Designing a minibinder against a HigA family antidote protein

The binder covers the target's extended N-terminal stretch, with its short strand, and the faces of neighbouring helices. The target is a HigA family addiction module antidote protein, possibly a single domain of it, and the minibinder has 94 residues.

Target sequence: MTTIQGVDPKMIANNLEPAFPTHPGVILKEEIEYRGISQCKLAEQMGIAYSALNEILNGRRPLTEKTALLFEAALGVEVEPLLSLQTRFNIRKMREDVLFQERLNSIRVVYHVNK

Starting binder sequence: SNRKTIPLEDGRVATVFVERDDDGVIRAWVLLLPKGADNPYSQLAIDLTDEFPEATTSPTLDVDVTLDADDTLTVTVNGKTVEFDFREILAALQ

Predicted starting complex, target first:
């Protein structure tokens, strides 16, 4: 059982998921704001359109390996944690897609025949 | 801010935020982001519903999360405050 000193153990859960998956752009946006970096100047430095940068930072556009490497070059951030978050975000969004889930369920039914 | 990103001394990153679900349950979420094979992703939630009973049905959820130099994590929801020892939260995540 997970415990935190000074916290009633009944309050603690490690088997739940938050309602909103964390997009790596949220982490990058906080870092950029903390450092006082202009998004406009950062996009110029990275060689990408301001709109593309803004969409990534607001979770509307995926962080790709190419763009993660551009962030590493510009900010010194580590690529792997950010891409891991993007993967988790993508999987969560796919699990919420009703049509895709129906397709997946059709596949599972085929392999569980003969009951 | 309803979310606080905390860089750790070992280069890992934690993020803290508060959500209210459809049943009115208020939870503080702490995520520890992965760094290499030895530091996998982990997370936990702390149910704060009893600490913020008026916020369960409020039309707005005003959240502020701060961490001070003494590693006291302060969560404020609609003007009411709870505090945690962030070191103890990190220990539970690892």
């Amino acid at each position: 059982m997970t415990t935190i000193q000074g916290v009633d153990p009944k309050m603690i859960a490690n088997n739940l998921e938050p309602a909103f998956p964390t997009h790596p752009g949220v982490i990058l946006k906080e870092e950029i704001e903390y450092r006082g970096i202009s998004q406009c100047k950062l996009a110029e430095q990275m060689g990408i359109a301001y709109s593309a940068l803004n969409e990534i930072l607001n979770g509307r556009r995926p962080l790709t390996e190419k763009t993660a490497l551009l962030f590493e070059a510009a900010l010194g951030v580590e690529v792997e944690p950010l891409l891991s978050l993007q993967t988790r975000f993508n999987i969560r969004k796919m699990r919420e897609d009703v049509l895709f889930q129906e397709r997946l369920n059709s596949i599972r039914v085929v392999y569980h025949v003969n009951k | 801010s309803n979310r606080k990103t905390i860089p750790l001394e070992d280069g890992r990153v934690a993020t803290v935020f508060v959500e209210r679900d459809d049943d009115g349950v208020i939870r503080a979420w702490v995520l520890l982001l992965p760094k290499g094979a030895d530091n996998p992703y982990s997370q936990l939630a702390i149910d704060l519903t009893d600490e913020f009973p008026e916020a369960t049905t409020s039309p707005t959820l005003d959240v502020d999360v701060t961490l001070d130099a003494d590693d006291t994590l302060t969560v404020t929801v609609n003007g009411k405050t709870v505090e945690f020892d962030f070191r103890e939260i990190l220990a539970a995540l690892q």

All structures and binding effects described here come from computation, with no experiment behind them. Each trial makes substitutions in the current lead, initially the starting binder, and is compared with it.

1. Q: True or false: Arg3Tyr, Leu31Phe, Gln43Tyr and Leu48Phe would boost the binder's affinity. A: False; predicted affinity falls sharply. In the lead, Arg3 hydrogen-bonds to target Thr22 and lies against target Val26 and Glu30, while Gln43 bonds to the target's Leu16 backbone. Both leucines only graze the target. The variant cannot be placed reliably, perhaps because aromatic rings crowd the interface and displace polar links.

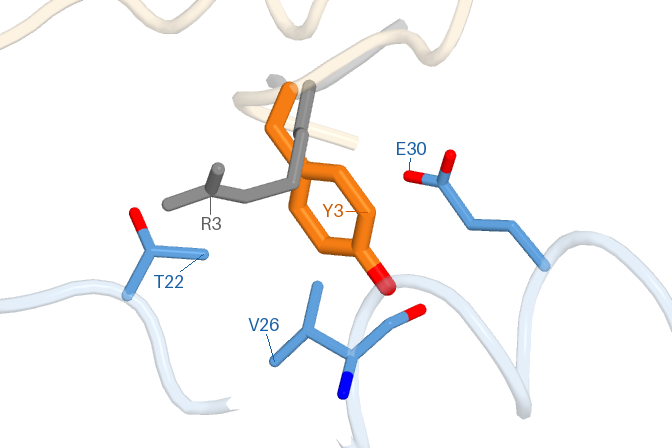
Arg3Tyr overlaid on the lead's pose, with the old side chain gray, the new one orange, and target Thr22, Val26 and Glu30 blue. These views use one predicted model apiece and draw its polar contacts as dashes; the description keeps to bonds found in a majority of the models.

2. Q: Would the binder bind better or worse after Ala45Arg and Glu88Arg? A: Much worse, the model predicts. Binder Ala45 pairs backbone to backbone with target Ala13, and binder Glu88 rests on target Gln5. No dependable complex emerges, but a long, charged side chain may fit poorly where the strands meet.

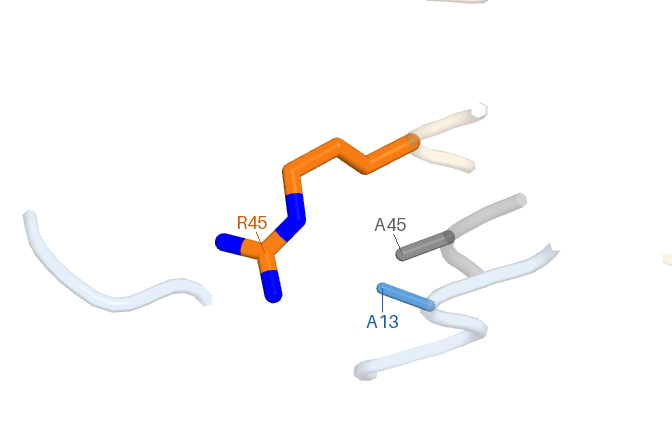
Ala45Arg beside target Ala13.

3. Q: Does the variant with Arg27Gln, Lys35Glu, Gln43Glu and Thr57Ser enhance binding? A: No, it greatly reduces predicted binding, and its placement is uncertain. Binder Arg27 and Gln43 contact target Leu16, Lys35 forms a salt bridge with target Glu78, and Thr57 has no stable contact. Reversing the charge at 35 could turn attraction into repulsion, and glutamate at 43 adds negative charge near target Glu17.

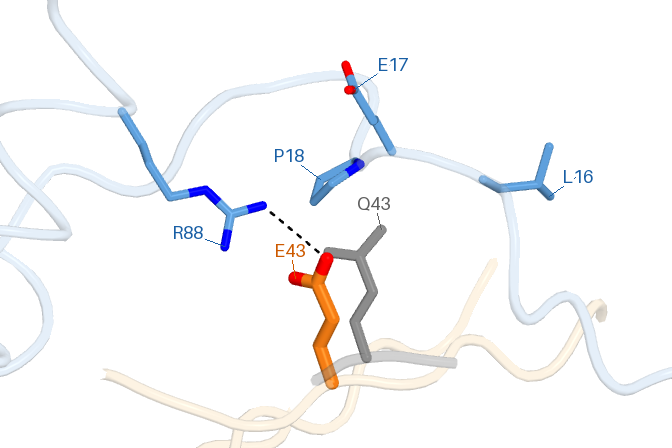
Gln43Glu with target Leu16, Glu17, Pro18 and Arg88.

4. Q: Could you tell me whether Asn39Gly, Asp47Phe and Glu88Ser improve affinity? A: Yes, predicted affinity improves, and this becomes the current lead. Binder Phe47 keeps the backbone pairing with target Met11 and also reaches target Leu16, greasy neighbours that should suit a ring better than a carboxylate. Ser88, in a binder helix, adds contact with target Ile4 and a hydrogen bond to the target's Gln5 backbone. Gly39 merely brushes target Pro81. The credit belongs to the set.

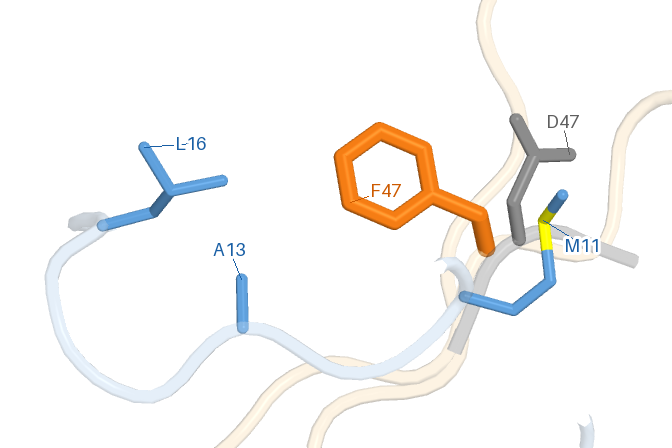
Asp47Phe with target Met11, Ala13 and Leu16.

5. Q: True or false: Thr15Ser and Val65Ile would boost affinity. A: True, predicted affinity goes up, and both are carried forward. On the binder's second strand, Ser15 settles against target Ile27, which threonine only grazed, and binder Arg3 recovers a bond to target Thr22 lost in trial 4. Position 65 has no lasting target contact, so any contribution is probably indirect.

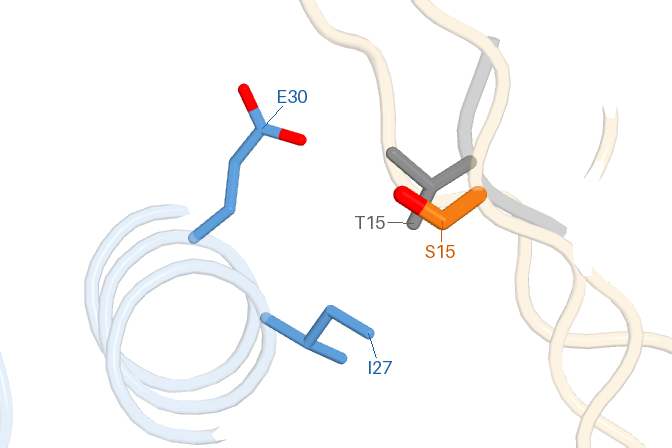
Thr15Ser near target Ile27 and Glu30.

6. Q: Would the binder bind better or worse after Val13Ile and Asp50Glu? A: Better, by prediction, and both join the lead. Each side chain gains a carbon and just reaches the target: Ile13 at target Ile27 and Glu31, Glu50 at target Met11. Binder Lys35 also lies more closely against target Glu78. Such light contacts explain the gain only partly.

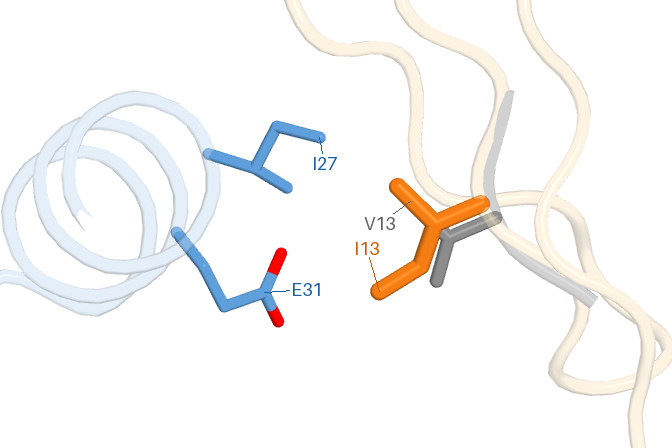
Val13Ile near target Ile27 and Glu31.

7. Q: Does the variant with Trp29Asn, Thr74Ser and Glu83Arg enhance binding? A: No, computed binding is far weaker, with no trustworthy arrangement of the complex. Trp29, on the binder's third strand, covers target Leu16, Glu17 and Pro18, whereas the other two positions make no steady contact. Asparagine offers less surface, but the trial cannot assign it the blame.

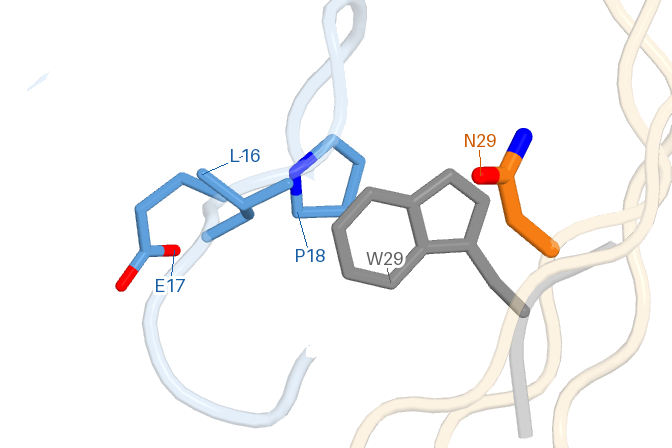
Trp29Asn overlaid on the lead's pose, with target Leu16, Glu17 and Pro18.

8. Q: Could you tell me whether Glu19Pro, Leu33Met and Pro40Glu improve affinity? A: No, predicted affinity drops steeply, and the binder finds no clear position. Its Glu19 normally hydrogen-bonds to the backbone of target Ala19 and Phe20, which a proline side chain cannot do. Proline may also distort that binder strand. Leu33 sits against target Ile27 and Pro81, and Pro40 skims target Pro81 and Ser84, so the helical patch may suffer too.

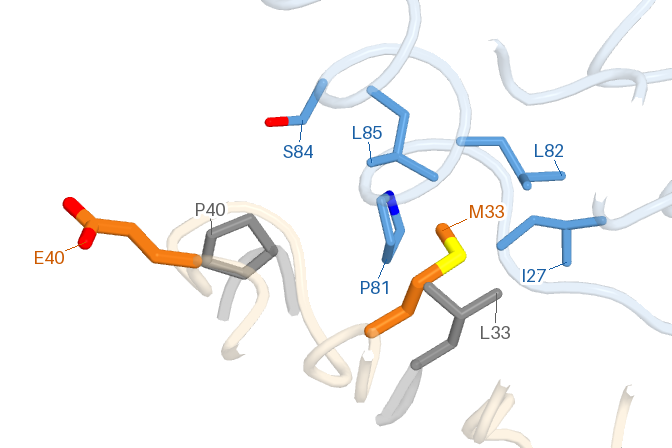
Leu33Met and Pro40Glu with target Ile27, Pro81, Leu82, Ser84 and Leu85.

9. Q: True or false: Lys35Arg and Ala45Leu would boost affinity. A: False; predicted affinity goes far down, and the complex is poorly defined. Arginine retains the charge that binder Lys35 offers target Glu78, so suspicion falls more on leucine's bulk opposite target Ala13. That would agree with trial 2, although neither trial changes position 45 alone.

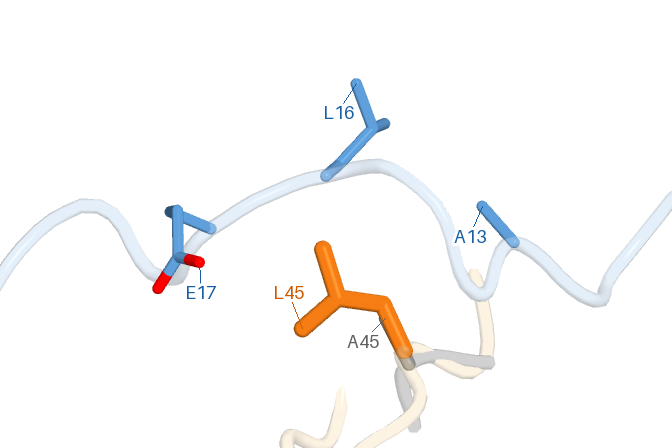
Ala45Leu with target Ala13, Leu16 and Glu17.

10. Q: Would the binder bind better or worse after Arg3Asn and Trp29Met? A: Far worse, according to the model. Binder Asn3 keeps contact with target Val26 but loses target Thr22 and Glu30, and Met29 retains only target Pro18. Binder Pro7 also leaves target Tyr34. Arginine's reach and positive charge may matter beside the acidic target Glu30.

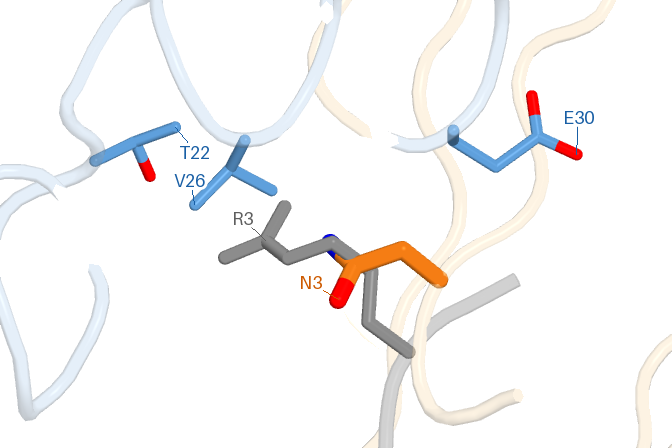
Arg3Asn with target Thr22, Val26 and Glu30.

11. Q: Does the variant with Arg3Met, Pro7His and Trp29Asn enhance binding? A: No, it reduces predicted binding. Binder Met3 lies along target Val26, Ile27 and Glu30 but gives up the bond to target Thr22. His7 trades contact with target Tyr34 for a hydrogen bond to target Glu31, and Asn29 touches only target Pro18. Binder Gln43 also loses its bond to the target's Leu16 backbone. The new contacts apparently do not make up for the old.

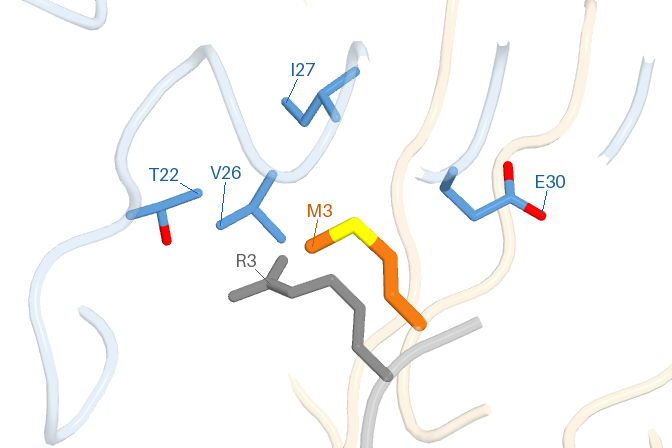
Arg3Met with target Thr22, Val26, Ile27 and Glu30.

12. Q: Could you tell me whether Thr5Val, Asp10Gly, Trp29Asn and Asp64Val improve affinity? A: Yes, affinity is predicted to improve, and all four enter the lead. Binder Val5 gives up threonine's side-chain bond to target Glu30 but keeps the backbone bond and gains target Ile27, a natural partner for a nonpolar group. Asn29 again touches only target Pro18, while binder Phe17 and Glu19 gain target Phe20. Positions 10 and 64 have no regular target contact. Trp29 thus looks dispensable in this setting, as does the bond from binder Arg3 to target Thr22, which disappears.

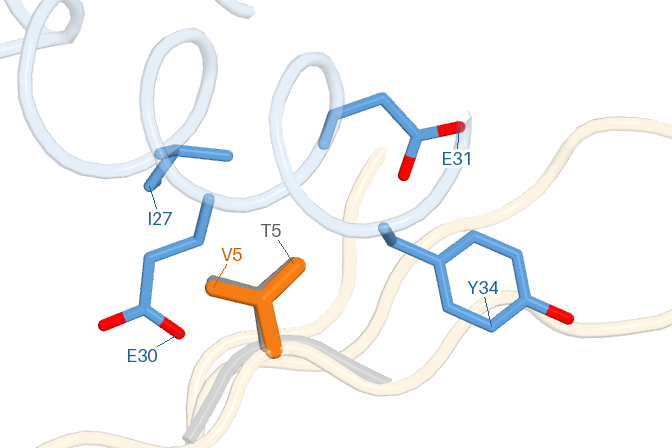
Thr5Val with target Ile27, Glu30, Glu31 and Tyr34.

13. Q: True or false: Pro34Leu and Leu44Lys would boost affinity. A: False; computed affinity declines greatly. Binder Lys44 abandons target Ile4 for target Thr2, Ile12 and a hydrogen bond to Asn14. Leu34 only grazes target Glu78, where proline sat snugly, and binder Gln43 loses close contact with target Asn15, Leu16 and Glu17. New polar bonds seem a poor exchange for this fit.

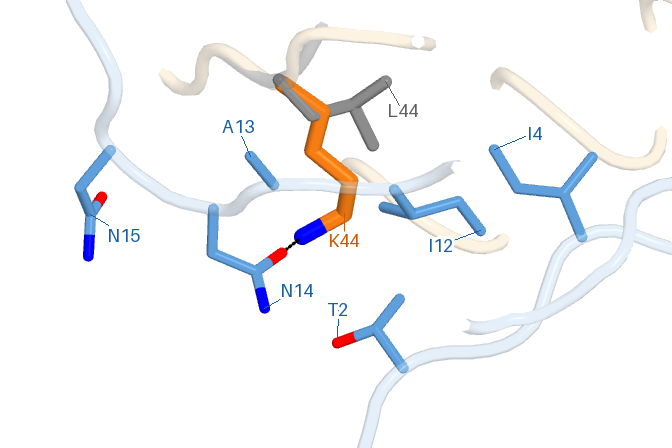
Leu44Lys with target Thr2, Ile4, Ile12, Ala13, Asn14 and Asn15.

14. Q: Would the binder bind better or worse after Asn29Phe and Leu31Ile? A: Worse, the prediction says. Binder Phe29 regains target Leu16 and Glu17, and Ile31 shifts from target Leu85 to Thr22. Meanwhile, binder Gln43 loses its backbone pairing with target Asn15, and Phe17 loses target Phe20. In this lead, a ring at 29 may gain local contact at its neighbours' expense.

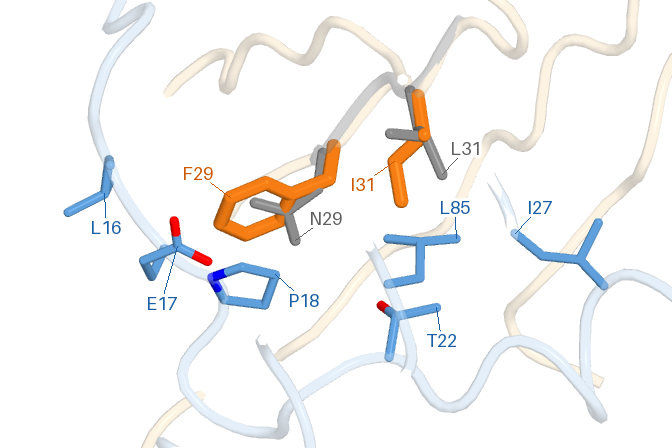
Asn29Phe and Leu31Ile with target Leu16, Glu17, Pro18, Thr22, Ile27 and Leu85.

15. Q: Does the variant with Val5Thr, Asn29Trp and Phe47Leu enhance binding? A: No, modelled binding weakens. Binder Thr5 restores its side-chain bond to target Glu30 but loses target Ile27, and Leu47 holds target Met11 without reaching Ala13 or Leu16. Trp29 covers target Leu16 through Pro18 again, yet the binder's contacts with target Asn15 and Phe20 suffer just as in trial 14. This supports the suspicion about rings at 29 without isolating it.

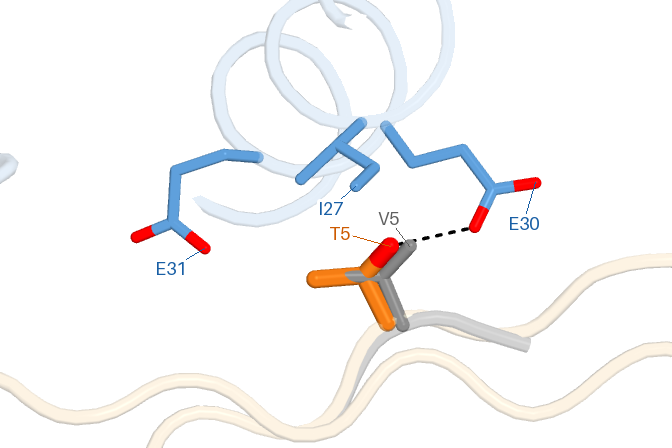
Val5Thr with target Ile27, Glu30 and Glu31.

16. Q: Could you tell me whether Val25Arg, Pro34Glu, Ala45Pro and Ser88Glu improve affinity? A: No, expected affinity plunges, and no convincing complex forms. Proline at binder position 45 lacks the amide hydrogen used in strand pairing, which likely disrupts the link to target Ala13. Glu34 puts an acid where proline met target Glu78, and Glu88 removes the serine that bonded to target Gln5. Binder Val25 has no stable target contact to lose.

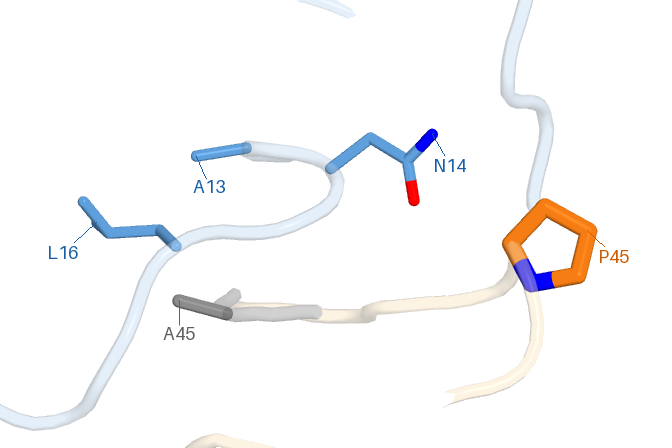
Ala45Pro overlaid on the lead's pose, with target Ala13, Asn14 and Leu16.

17. Q: True or false: Arg3Asp, Glu19Lys and Leu44Pro would boost affinity. A: False; predicted affinity is much lower, and the binding mode is unresolved. Binder Asp3 may repel target Glu30, and Lys19 cannot accept hydrogen bonds from the target's Ala19 and Phe20 backbone as glutamate can. Pro44 replaces the leucine against target Ile4 and could kink the binder's pairing strand.

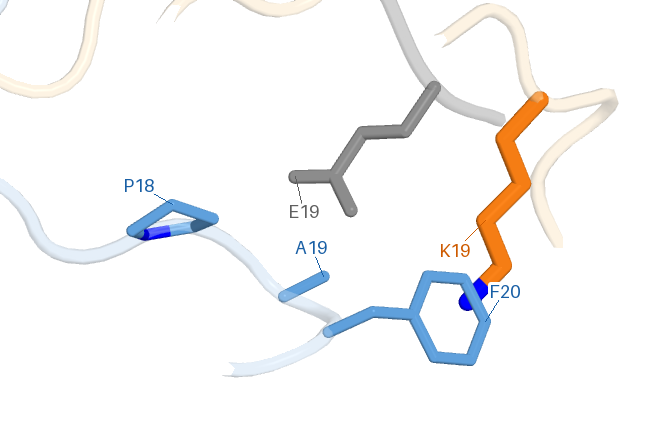
Glu19Lys overlaid on the lead's pose, with target Pro18, Ala19 and Phe20.

18. Q: Would the binder bind better or worse after Glu19Leu, Leu31Ala, Leu33His and Ala92Ile? A: Far worse in the model, which cannot settle on a placement. Leucine at 19 has no polar group for the target's backbone. Ala31 shrinks, and His33 makes more polar, the binder's hydrophobic cover over target Leu85. Ile92 adds bulk where alanine already meets target Ile4. Any of these could contribute.

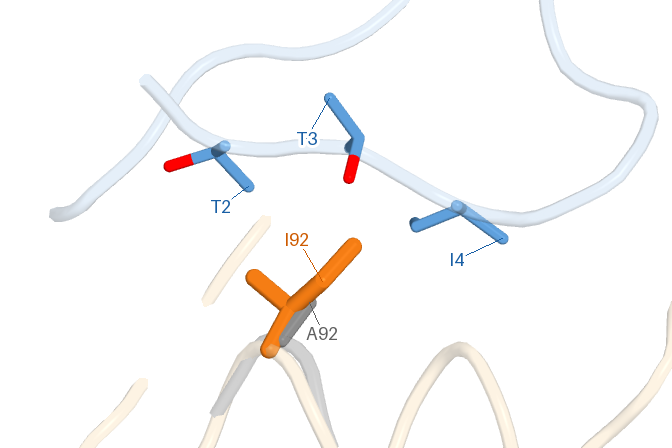
Ala92Ile overlaid on the lead's pose, with target Thr2, Thr3 and Ile4.

19. Q: Does the variant with Arg3Leu, Arg20Met and Phe47Tyr enhance binding? A: No, it strongly reduces predicted binding. Binder Leu3 keeps arginine's contacts with target Val26 and Glu30 but lacks its charge, and position 20 still only skims target Phe20. Tyr47 retains target Met11 and Ala13 but loses Leu16, as does binder Gln43. The added hydroxyl may suit this greasy patch poorly, though the contacts hardly explain so large a drop.

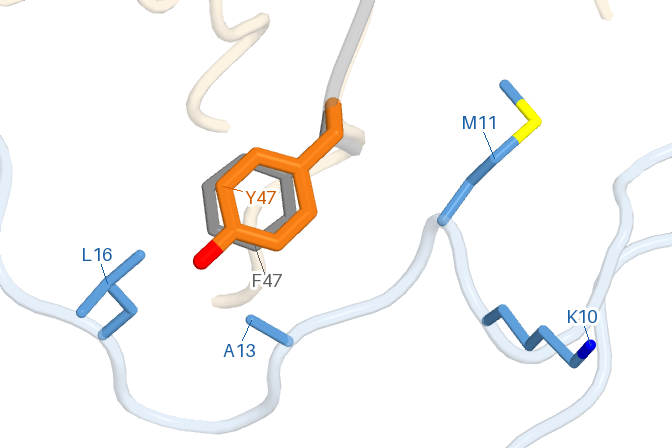
Phe47Tyr with target Lys10, Met11, Ala13 and Leu16.

The best design is the lead from trial 12, which combines the substitutions of trials 4, 5, 6 and 12. It is predicted to bind far better than the start, with a confidently modelled interface.

Final binder sequence: SNRKVIPLEGGRIASVFVERDDDGVIRANVLLLPKGADGPYSQLAIFLTEEFPEATTSPTLDVVITLDADDTLTVTVNGKTVEFDFRSILAALQ

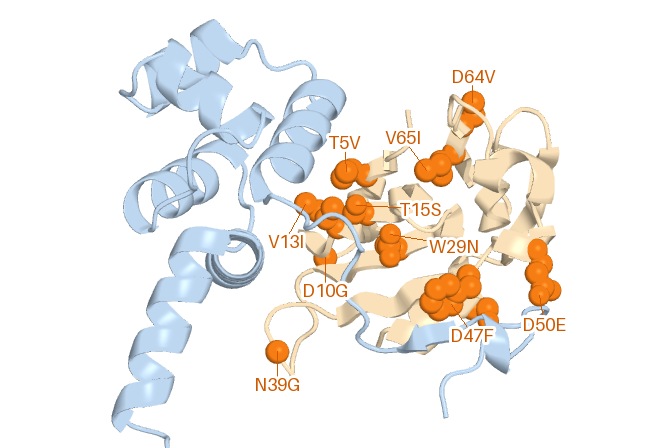
The final complex, with the target pale blue, the binder pale orange, and side chains that differ from the start as orange spheres.

What does this target want from a binder? Since substitutions always came in groups, single-position preferences are inferences. Above all, the predictions favor an intact strand pairing, with binder positions 43, 45 and 47 bonding to the backbone of target Asn15, Ala13 and Met11. They favor glutamine at 43, a small alanine at 45, and phenylalanine at 47 to cover target Met11 and Leu16. Target Ile4 is best met by the binder's nonpolar Leu44, Ile46, Ile89 and Ala92, with Ser88 bonding to the target's Gln5 backbone.

Along the target's Pro18 to Phe20 loop, the predictions favor binder Phe17, a hydrogen-bond acceptor in Glu19, and a compact Asn29. Against the helices, they favor binder Arg3 near target Glu30, Val5 on target Ile27, and Leu31 and Leu33 over target Leu85. They disfavor proline or added bulk at 45, charge or proline at 44, replacing Arg3 or Glu19, acids facing target Glu30 or Glu78, and larger side chains that gain contacts while loosening the strand pairing.